Interviewer: The target is a cystathionine beta-synthase core domain protein from Pirellulaceae.

Target sequence: MRRAPISVAETDTIEEAVEKMSENHLSALPVIDEENCLTGILTVSDMLRMIRDAEQTLQADMAIYDESYLIVDLIRECLGDDAVSSVMSDATVVATQNDSVREVAQMMIKHQLHHVPVVSHDKQLVGIVSATDYVRFVAEMT

Starting minibinder: SLREEFEEEKREIERRLEEVERSRRSRRGKIRALIAIFLAAYRFLRRIGESIDDAEDEEEYEEYADLFISALYEFDRLVRDVLRRLR

Structure prediction before any mutation:
Amino acid sequence: MRRAPISVAETDTIEEAVEKMSENHLSALPVIDEENCLTGILTVSDMLRMIRDAEQTLQADMAIYDESYLIVDLIRECLGDDAVSSVMSDATVVATQNDSVREVAQMMIKHQLHHVPVVSHDKQLVGIVSATDYVRFVAEMT
Amino acid sequence: SLREEFEEEKREIERRLEEVERSRRSRRGKIRALIAIFLAAYRFLRRIGESIDDAEDEEEYEEYADLFISALYEFDRLVRDVLRRLR
């Protein structure tokens, strides 16, 4: 588990989130509110869905709209001026600080997840566990 | 490798964006050219997504996921910069 989790706010733009993910080599970001409470998770799968939808929108709008200024606005919408909250996934699988390493691993296997956010009893974000954290942990034991 | 293909695609997109900016095309013609470049970038991003979906283990998944995020960041930044200048 990482000591100081990197996160984004629901109201941040996708562009801001992608920059943070790129700079930190992250494939998921926990999403928090103003009180540091977990509200969702933004994952690569969410981004892929966004890209697929954006491409379909661009192709459809090119066939329908002939006004170039409307197309520029639509391209900006497709490139992620939207808020993180509009793209993120609900964080339905969440660990607490009381969950063991084994219990969190079982959550990942059962739900086919690459990441599980970790919260306090007040639902405040305290960290995020990735499947690669387990690979690294095992490698370092040997 | 897919990383090498990304660097080549990035250079090609940069070249095409510079060509559009310097061209004597009408504004409408420049917008249409930019949309074509957007679609090419998005198709490349989807190719990376297929590699993510086909990843055999977590290390391979994370390698391709990292490439996807980097590519998305770079392509988005390049295209936004050009769109801002064409306002």

Designer: Every structure and outcome here comes from a computed prediction, not a measurement.

Interviewer: The first mutant changes binder Leu72 to Glu, in helix 3. Is it worth synthesizing for tighter binding?

Designer: No, it is predicted to bind far worse. Leu72 rests against target Val18 and Met47, and with glutamate no reliable complex emerges. Burying a carboxylate among nonpolar side chains probably costs too much. The starting sequence remains the working design.

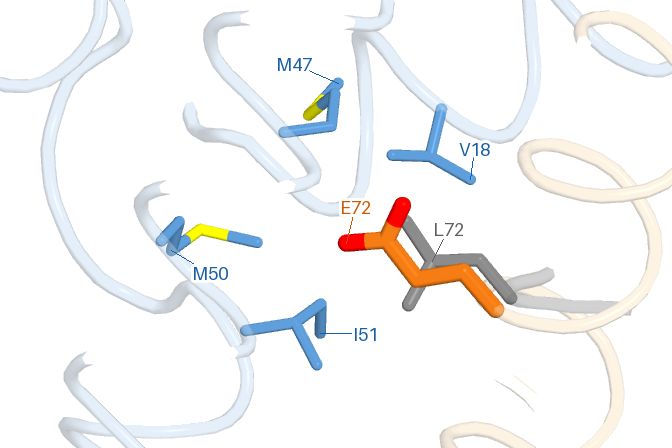
Leu72 to Glu, overlaid on the earlier pose near target Val18, Met47 and Ile51, with the old side chain gray, the new one orange and target residues blue. The close-ups each come from a single predicted structure, whose polar contacts are dashed; some don't hold up in repeat predictions, and the text doesn't count them.

Interviewer: What's the verdict on Arg27 to His, Leu45 to Asp, Glu58 to Asp and Glu62 to Gln together?

Designer: Very unfavourable, with much weaker predicted binding and no trustworthy pose. Originally, Arg27 grazes target Ser68, Leu45 touches target Ile51, and Glu58 and Glu62 hydrogen-bond to target His114 and Ser27 respectively. Putting a charge beside isoleucine or shortening a hydrogen-bonding side chain could hurt, but no single change can be blamed.

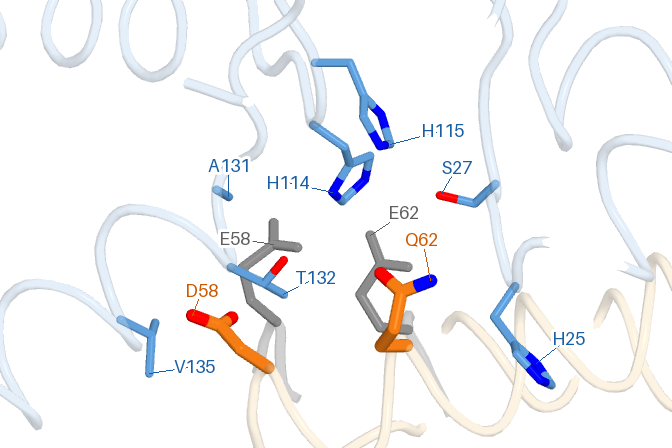
Glu58 to Asp and Glu62 to Gln, overlaid on the earlier pose near target Ser27, His114 and Thr132.

Interviewer: Tighter or looser after Arg43 to Ile, in helix 2?

Designer: Looser, by prediction. Arg43 forms a salt bridge with target Glu55, whereas isoleucine finds no lasting partner. Binder Ile35, Leu39 and Leu45 also lose some packing, so the charge pair may help seat this helix.

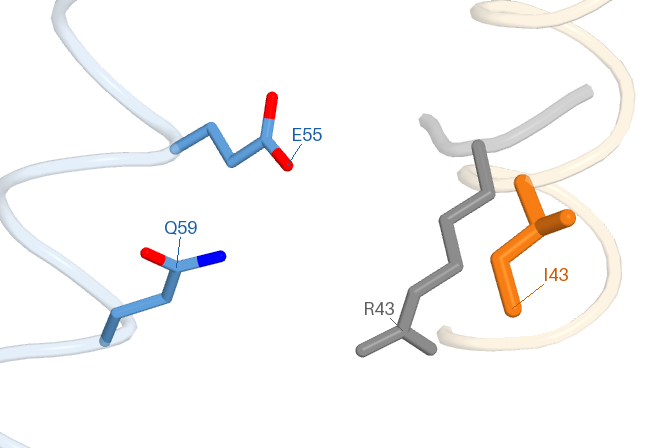
Arg43 to Ile, beside target Glu55 and Gln59.

Interviewer: Does Leu39 to Trp lose or gain affinity?

Designer: It loses predicted affinity. Leucine fits against target Glu55, Leu58 and Gln59, while tryptophan keeps only Glu55. Binder Asp53 gains a salt bridge with target Arg52, but Arg43 loses its own. The bulky ring seems to disturb the helix's fit.

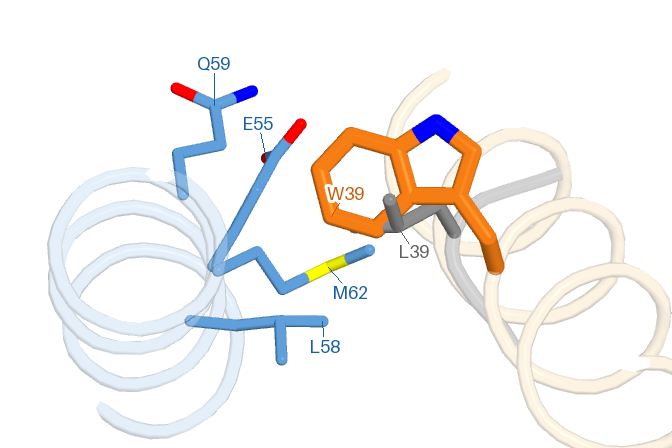
Leu39 to Trp, among target Glu55, Leu58, Gln59 and Met62.

Interviewer: Any binding benefit from Arg28 to Val, early in helix 2?

Designer: No predicted benefit, and no harm. A salt bridge to target Asp66 gives way to packing against target Ser68, and binder Ile35 picks up target Leu58. Either these compensate or the bridge contributes little.

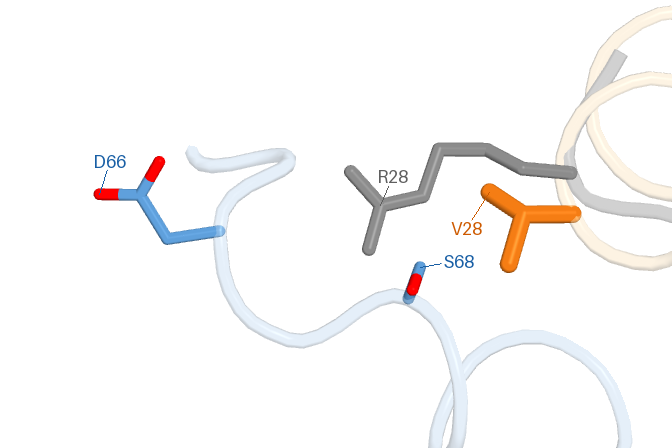
Arg28 to Val, near target Asp66 and Ser68.

Interviewer: How does Tyr61 to Gln, in helix 3, affect the thermodynamic favourability of binding?

Designer: It is essentially unaffected in the model. Tyrosine leans on target His114, and glutamine hydrogen-bonds to it instead. That histidine apparently accepts either kind of partner.

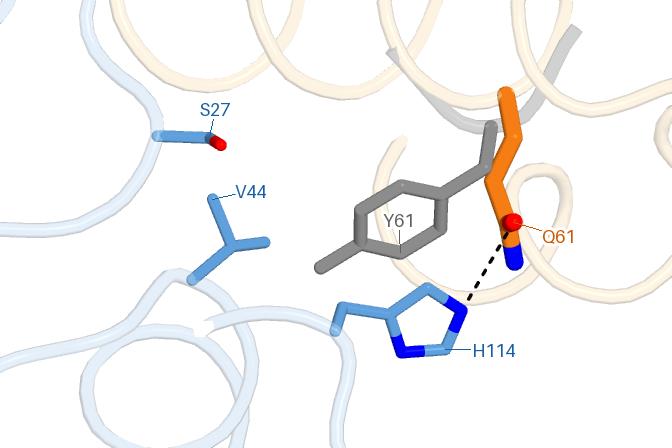
Tyr61 to Gln, near target Ser27, Val44 and His114.

Interviewer: Is Phe68 to Val worth making?

Designer: No, it is expected to bind worse. The ring on helix 3 covers target Val44, Met47 and Leu48, and valine no longer reaches Met47. Binder Ala65 gains contact with Val44, but the smaller side chain probably leaves this hydrophobic patch underfilled.

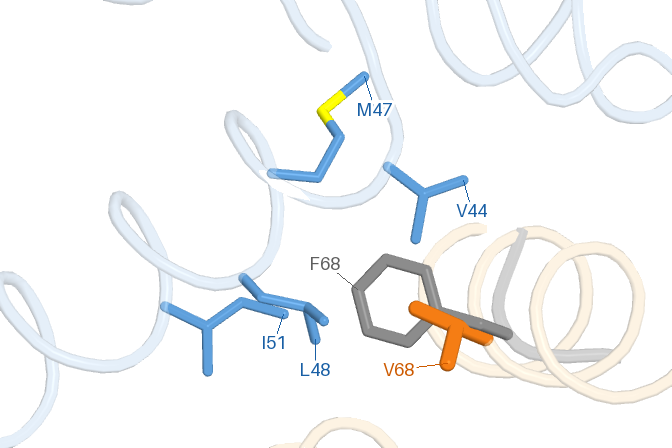
Phe68 to Val, facing target Val44, Met47, Leu48 and Ile51.

Interviewer: And the verdict on combining Arg32 to Leu, Tyr61 to Arg, Ala65 to Leu and Leu72 to Phe?

Designer: Strongly unfavourable for predicted binding, with no dependable placement of the binder. Beforehand, Arg32 only brushes target Asp66, and Ala65 target Ser27 and Val44. Tyr61 lies on target His114, and Leu72 on target Val18 and Met47. Extra bulk at 65 and 72 might crowd the interface, though these changes can't be separated.

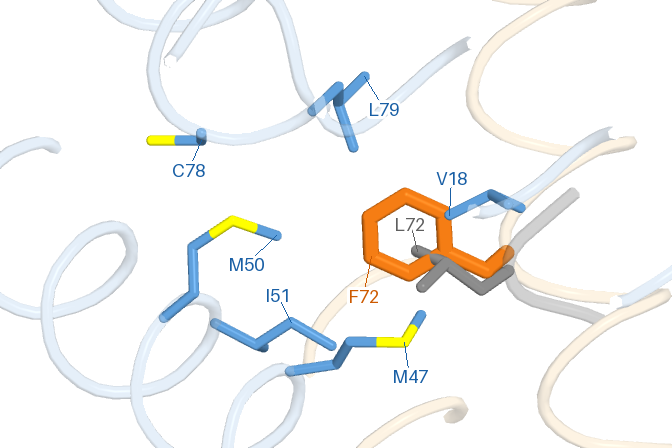
Leu72 to Phe, among target Val18, Met47, Ile51 and Leu79.

Interviewer: Is binding tighter or looser with Tyr73 to Asn?

Designer: Looser, the model says. Tyrosine spans Val18, Glu19 and Ser22 on a target helix, and asparagine lets go of Glu19. A short polar amide likely covers this surface less well than a broad ring.

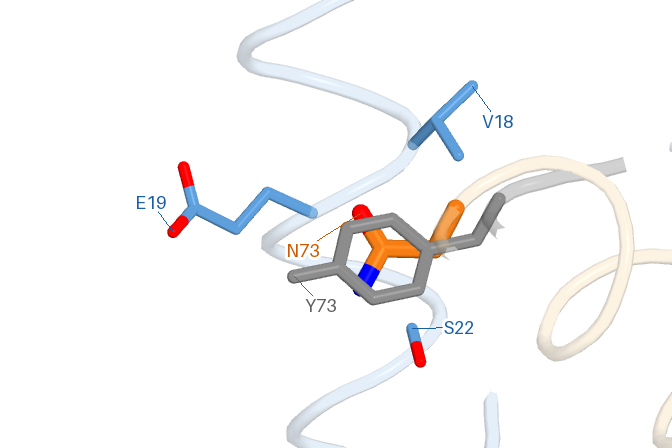
Tyr73 to Asn, against target Val18, Glu19 and Ser22.

Interviewer: Does Arg28 to Leu gain affinity or lose it?

Designer: Neither, as predicted. The salt bridge to target Asp66 disappears, and leucine makes no consistent contact in its place. Together with the valine result, that suggests the bridge is dispensable.

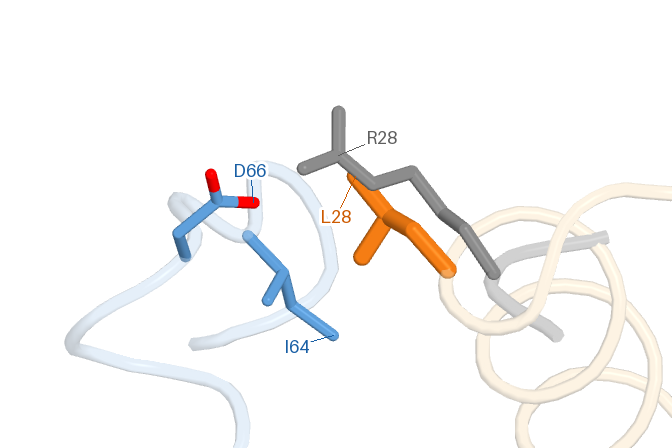
Arg28 to Leu, near target Ile64 and Asp66.

Interviewer: Is there any benefit from Ile31 to Leu, in helix 2?

Designer: Yes, a large predicted benefit, and this becomes the working design. Isoleucine touches target Ser68 and Val72, while leucine keeps just Val72. Binder Arg32 gains packing on target Ile71, and binder Arg87 no longer sits close to the like charge of target Arg76. Moving the side chain's branch may let the helix settle differently, but these contacts hardly explain so large a gain.

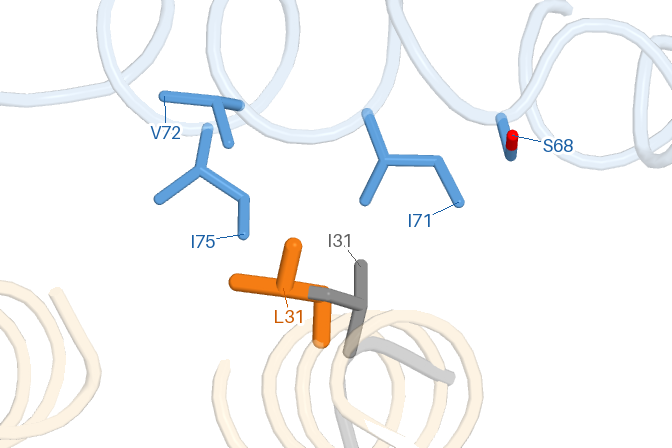
Ile31 to Leu, beside target Ser68, Ile71, Val72 and Ile75.

Interviewer: How does the favourability of binding respond to Glu9 to Lys, Glu19 to Ala, Arg46 to Leu and Asp66 to Leu, all on the binder?

Designer: It goes up in the prediction, and all are carried forward. Positions 9 and 19, in helix 1, make no sustained target contact before or after. Arg46 touches target Arg52 and pairs with target Glu55, whereas Leu46 packs against both and target Ile51. Binder Asp66 hydrogen-bonds to target His25, whereas Leu66 lies along the target loop of His25, Leu26 and Ser27. Binder Arg43 also gains a hydrogen bond to target Gln59. Broader nonpolar contact plausibly helps, but the credit belongs to the group.

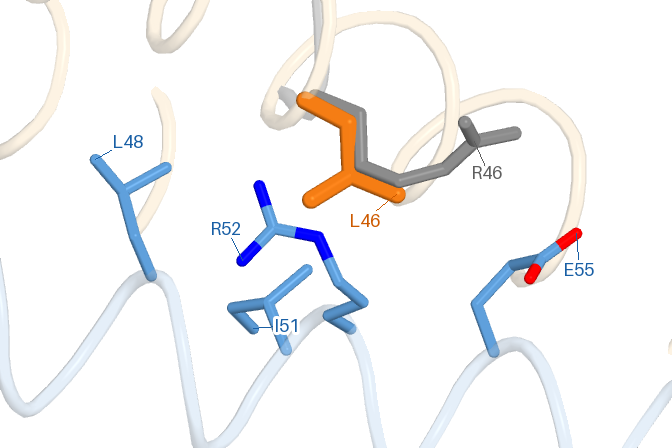
Arg46 to Leu, among target Leu48, Ile51, Arg52 and Glu55.

Interviewer: Would Tyr42 to Phe, in helix 2, be worth synthesizing?

Designer: Probably not; predicted binding looks unchanged. Phenylalanine keeps the packing on target Ile51, Ala54, Glu55 and Cys78 and adds target Leu58. Without the hydroxyl it loses the hydrogen bond to the Cys78 backbone, apparently at little net cost.

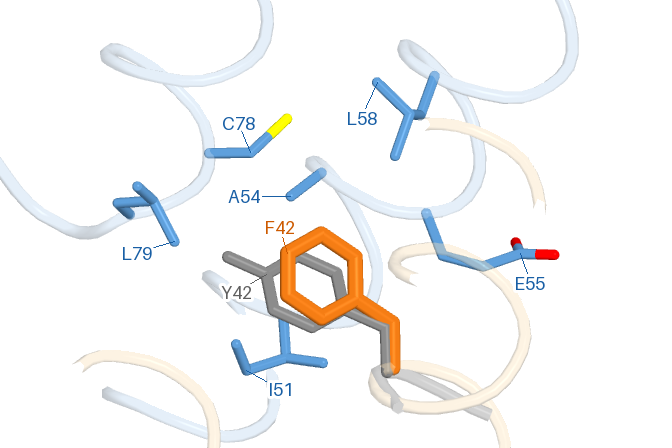
Tyr42 to Phe, among target Ile51, Ala54, Glu55, Leu58 and Cys78.

Interviewer: What's the verdict on Arg28 to Lys, Leu39 to Asn, Ala65 to Phe and Tyr73 to Ser?

Designer: Unfavourable: predicted binding is far weaker, and no convincing complex forms. In the working design, Arg28 pairs with target Asp66, Leu39 touches target Glu55 and Leu58, Ala65 skims target Ser27 and Val44, and Tyr73 covers target Glu19 and Ser22. Earlier losses at 39 and 73 make those suspects, as is a ring at 65, but none is isolated here.

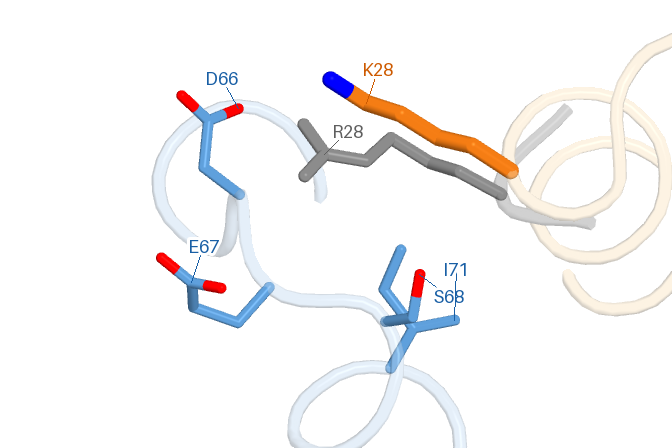
Arg28 to Lys, overlaid on the earlier pose near target Asp66, Glu67 and Ser68.

Interviewer: Tighter or looser after changing Leu31 back to Ile?

Designer: Neither, really, in the prediction, so leucine stays. Isoleucine keeps target Val72 and trades target Ile71 for Ser68, while binder Phe38 gains target Ile75. Leucine's earlier advantage doesn't reappear, so it may depend on the surrounding sequence, and it is no general rule.

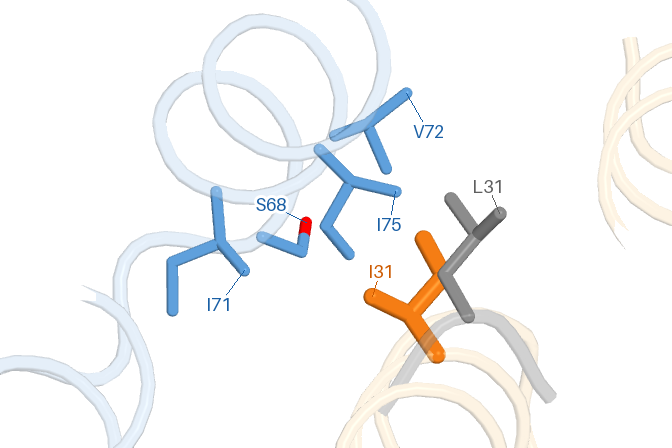
Leu31 to Ile, beside target Ser68, Ile71, Val72 and Ile75.

Interviewer: Is affinity lost or gained with Tyr61 to His?

Designer: The model shows neither gain nor loss. Histidine keeps tyrosine's packing against target His114 and adds a hydrogen bond to it. As with glutamine, that bond brings no evident advantage, perhaps because water serves the target histidine equally well.

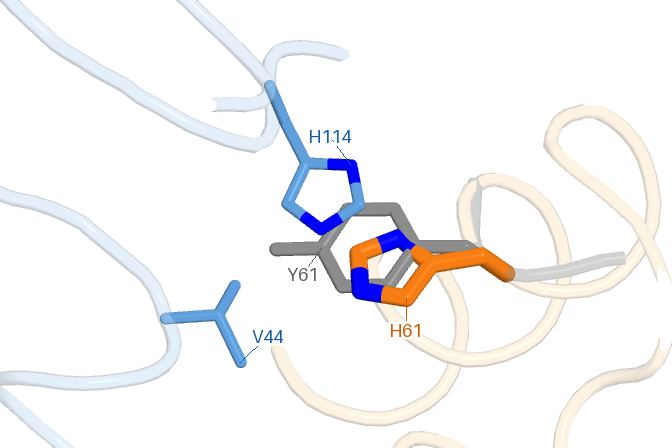
Tyr61 to His, near target Val44 and His114.

Interviewer: Any benefit from Arg87 to Leu, at the binder's C-terminus?

Designer: Yes, binding is predicted to improve, and the change joins the working design. Arginine has no stable partner, whereas leucine packs against target Val72. Binder Leu72 also regains target Met47. The new residue probably extends the hydrophobic contact, and it removes a positive charge from the neighbourhood of target Arg76.

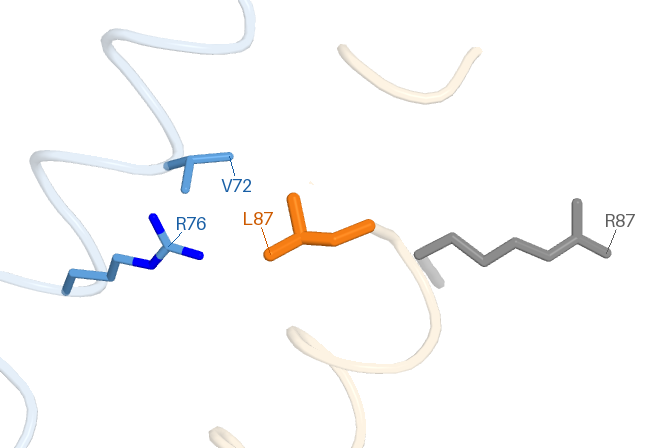
Arg87 to Leu, near target Val72 and Arg76.

Interviewer: What does Tyr42 to Glu do to the favourability of binding?

Designer: It is about the same, as computed. Tyrosine now touches target Ile51 and Ala54 and hydrogen-bonds to the backbone of target Cys78. Glutamate keeps only Ile51, while binder Phe68 gains contact with that residue too. The site may be open enough for the charge to stay in water.

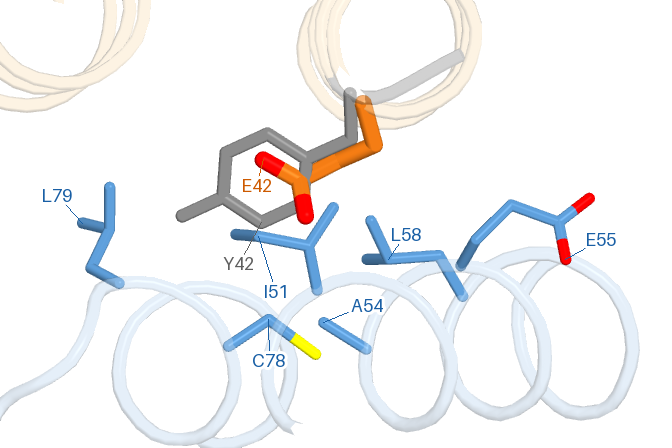
Tyr42 to Glu, near target Ile51, Ala54 and Cys78.

Interviewer: Is Tyr42 to Met worth making for tighter binding?

Designer: Probably not, since predicted binding holds level. Methionine gives up the backbone hydrogen bond but packs against target Ile51, Ala54, Glu55, Leu58 and Cys78. Wider contact brings no gain, so this position seems tolerant of quite different chemistry. Tyrosine stays.

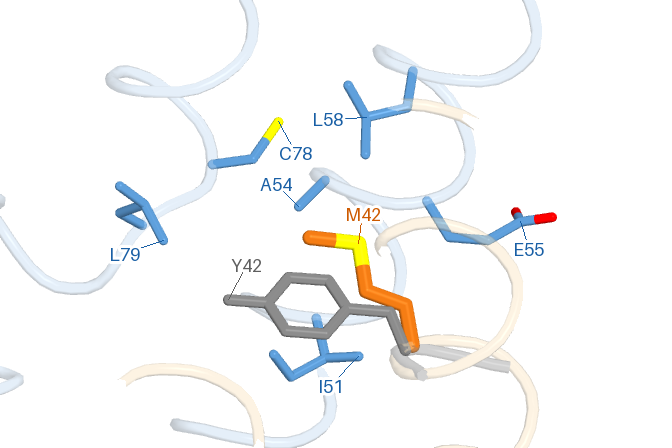
Tyr42 to Met, among target Ile51, Ala54, Glu55, Leu58 and Cys78.

Interviewer: Which design comes out best overall?

Designer: The working design, which is predicted to bind far better than the start, with a confidently modelled interface. It carries Glu9 to Lys, Glu19 to Ala, Ile31 to Leu, Arg46 to Leu, Asp66 to Leu and Arg87 to Leu.

Final sequence: SLREEFEEKKREIERRLEAVERSRRSRRGKLRALIAIFLAAYRFLLRIGESIDDAEDEEEYEEYALLFISALYEFDRLVRDVLRRLL

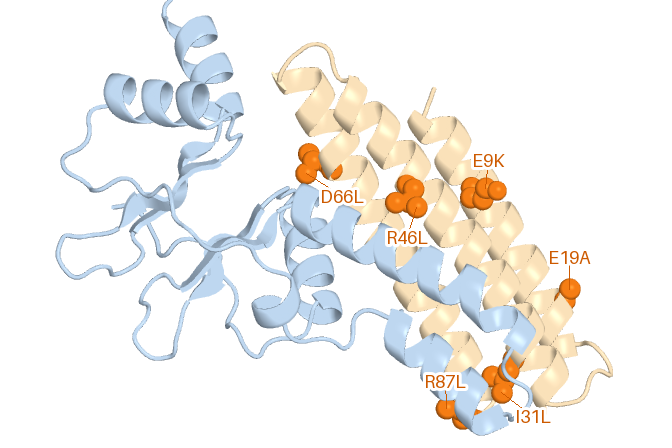
The whole final complex, with the target pale blue, the binder pale orange and side chains that differ from the start as orange spheres.

Interviewer: So what does this target want from a binder?

Designer: The predictions favor well-fitted hydrophobic side chains on helices 2 and 3. Binder Phe68 and Leu72 cover the target patch of Val18, Val44, Met47 and Leu48, with Tyr73 alongside on target Glu19 and Ser22. Binder Leu31 and Leu87 meet target Val72. Binder Ile35 and Phe38 pack around target Ile75, though neither is varied here.

At target Glu55, the models favor a leucine at binder position 39 and a salt bridge from Arg43. Leucines at 46 and 66 also look suitable, with support only from a combined mutant. Binder Glu58 and Glu62 supply hydrogen bonds to target His114 and Ser27, but their separate worth is unknown. Binder positions 28, 42 and 61 tolerate every single change tried.

The predictions argue against a negative charge at 72, small replacements for the rings at 68 and 73, tryptophan's bulk at 39, and giving up the charge pair at 43.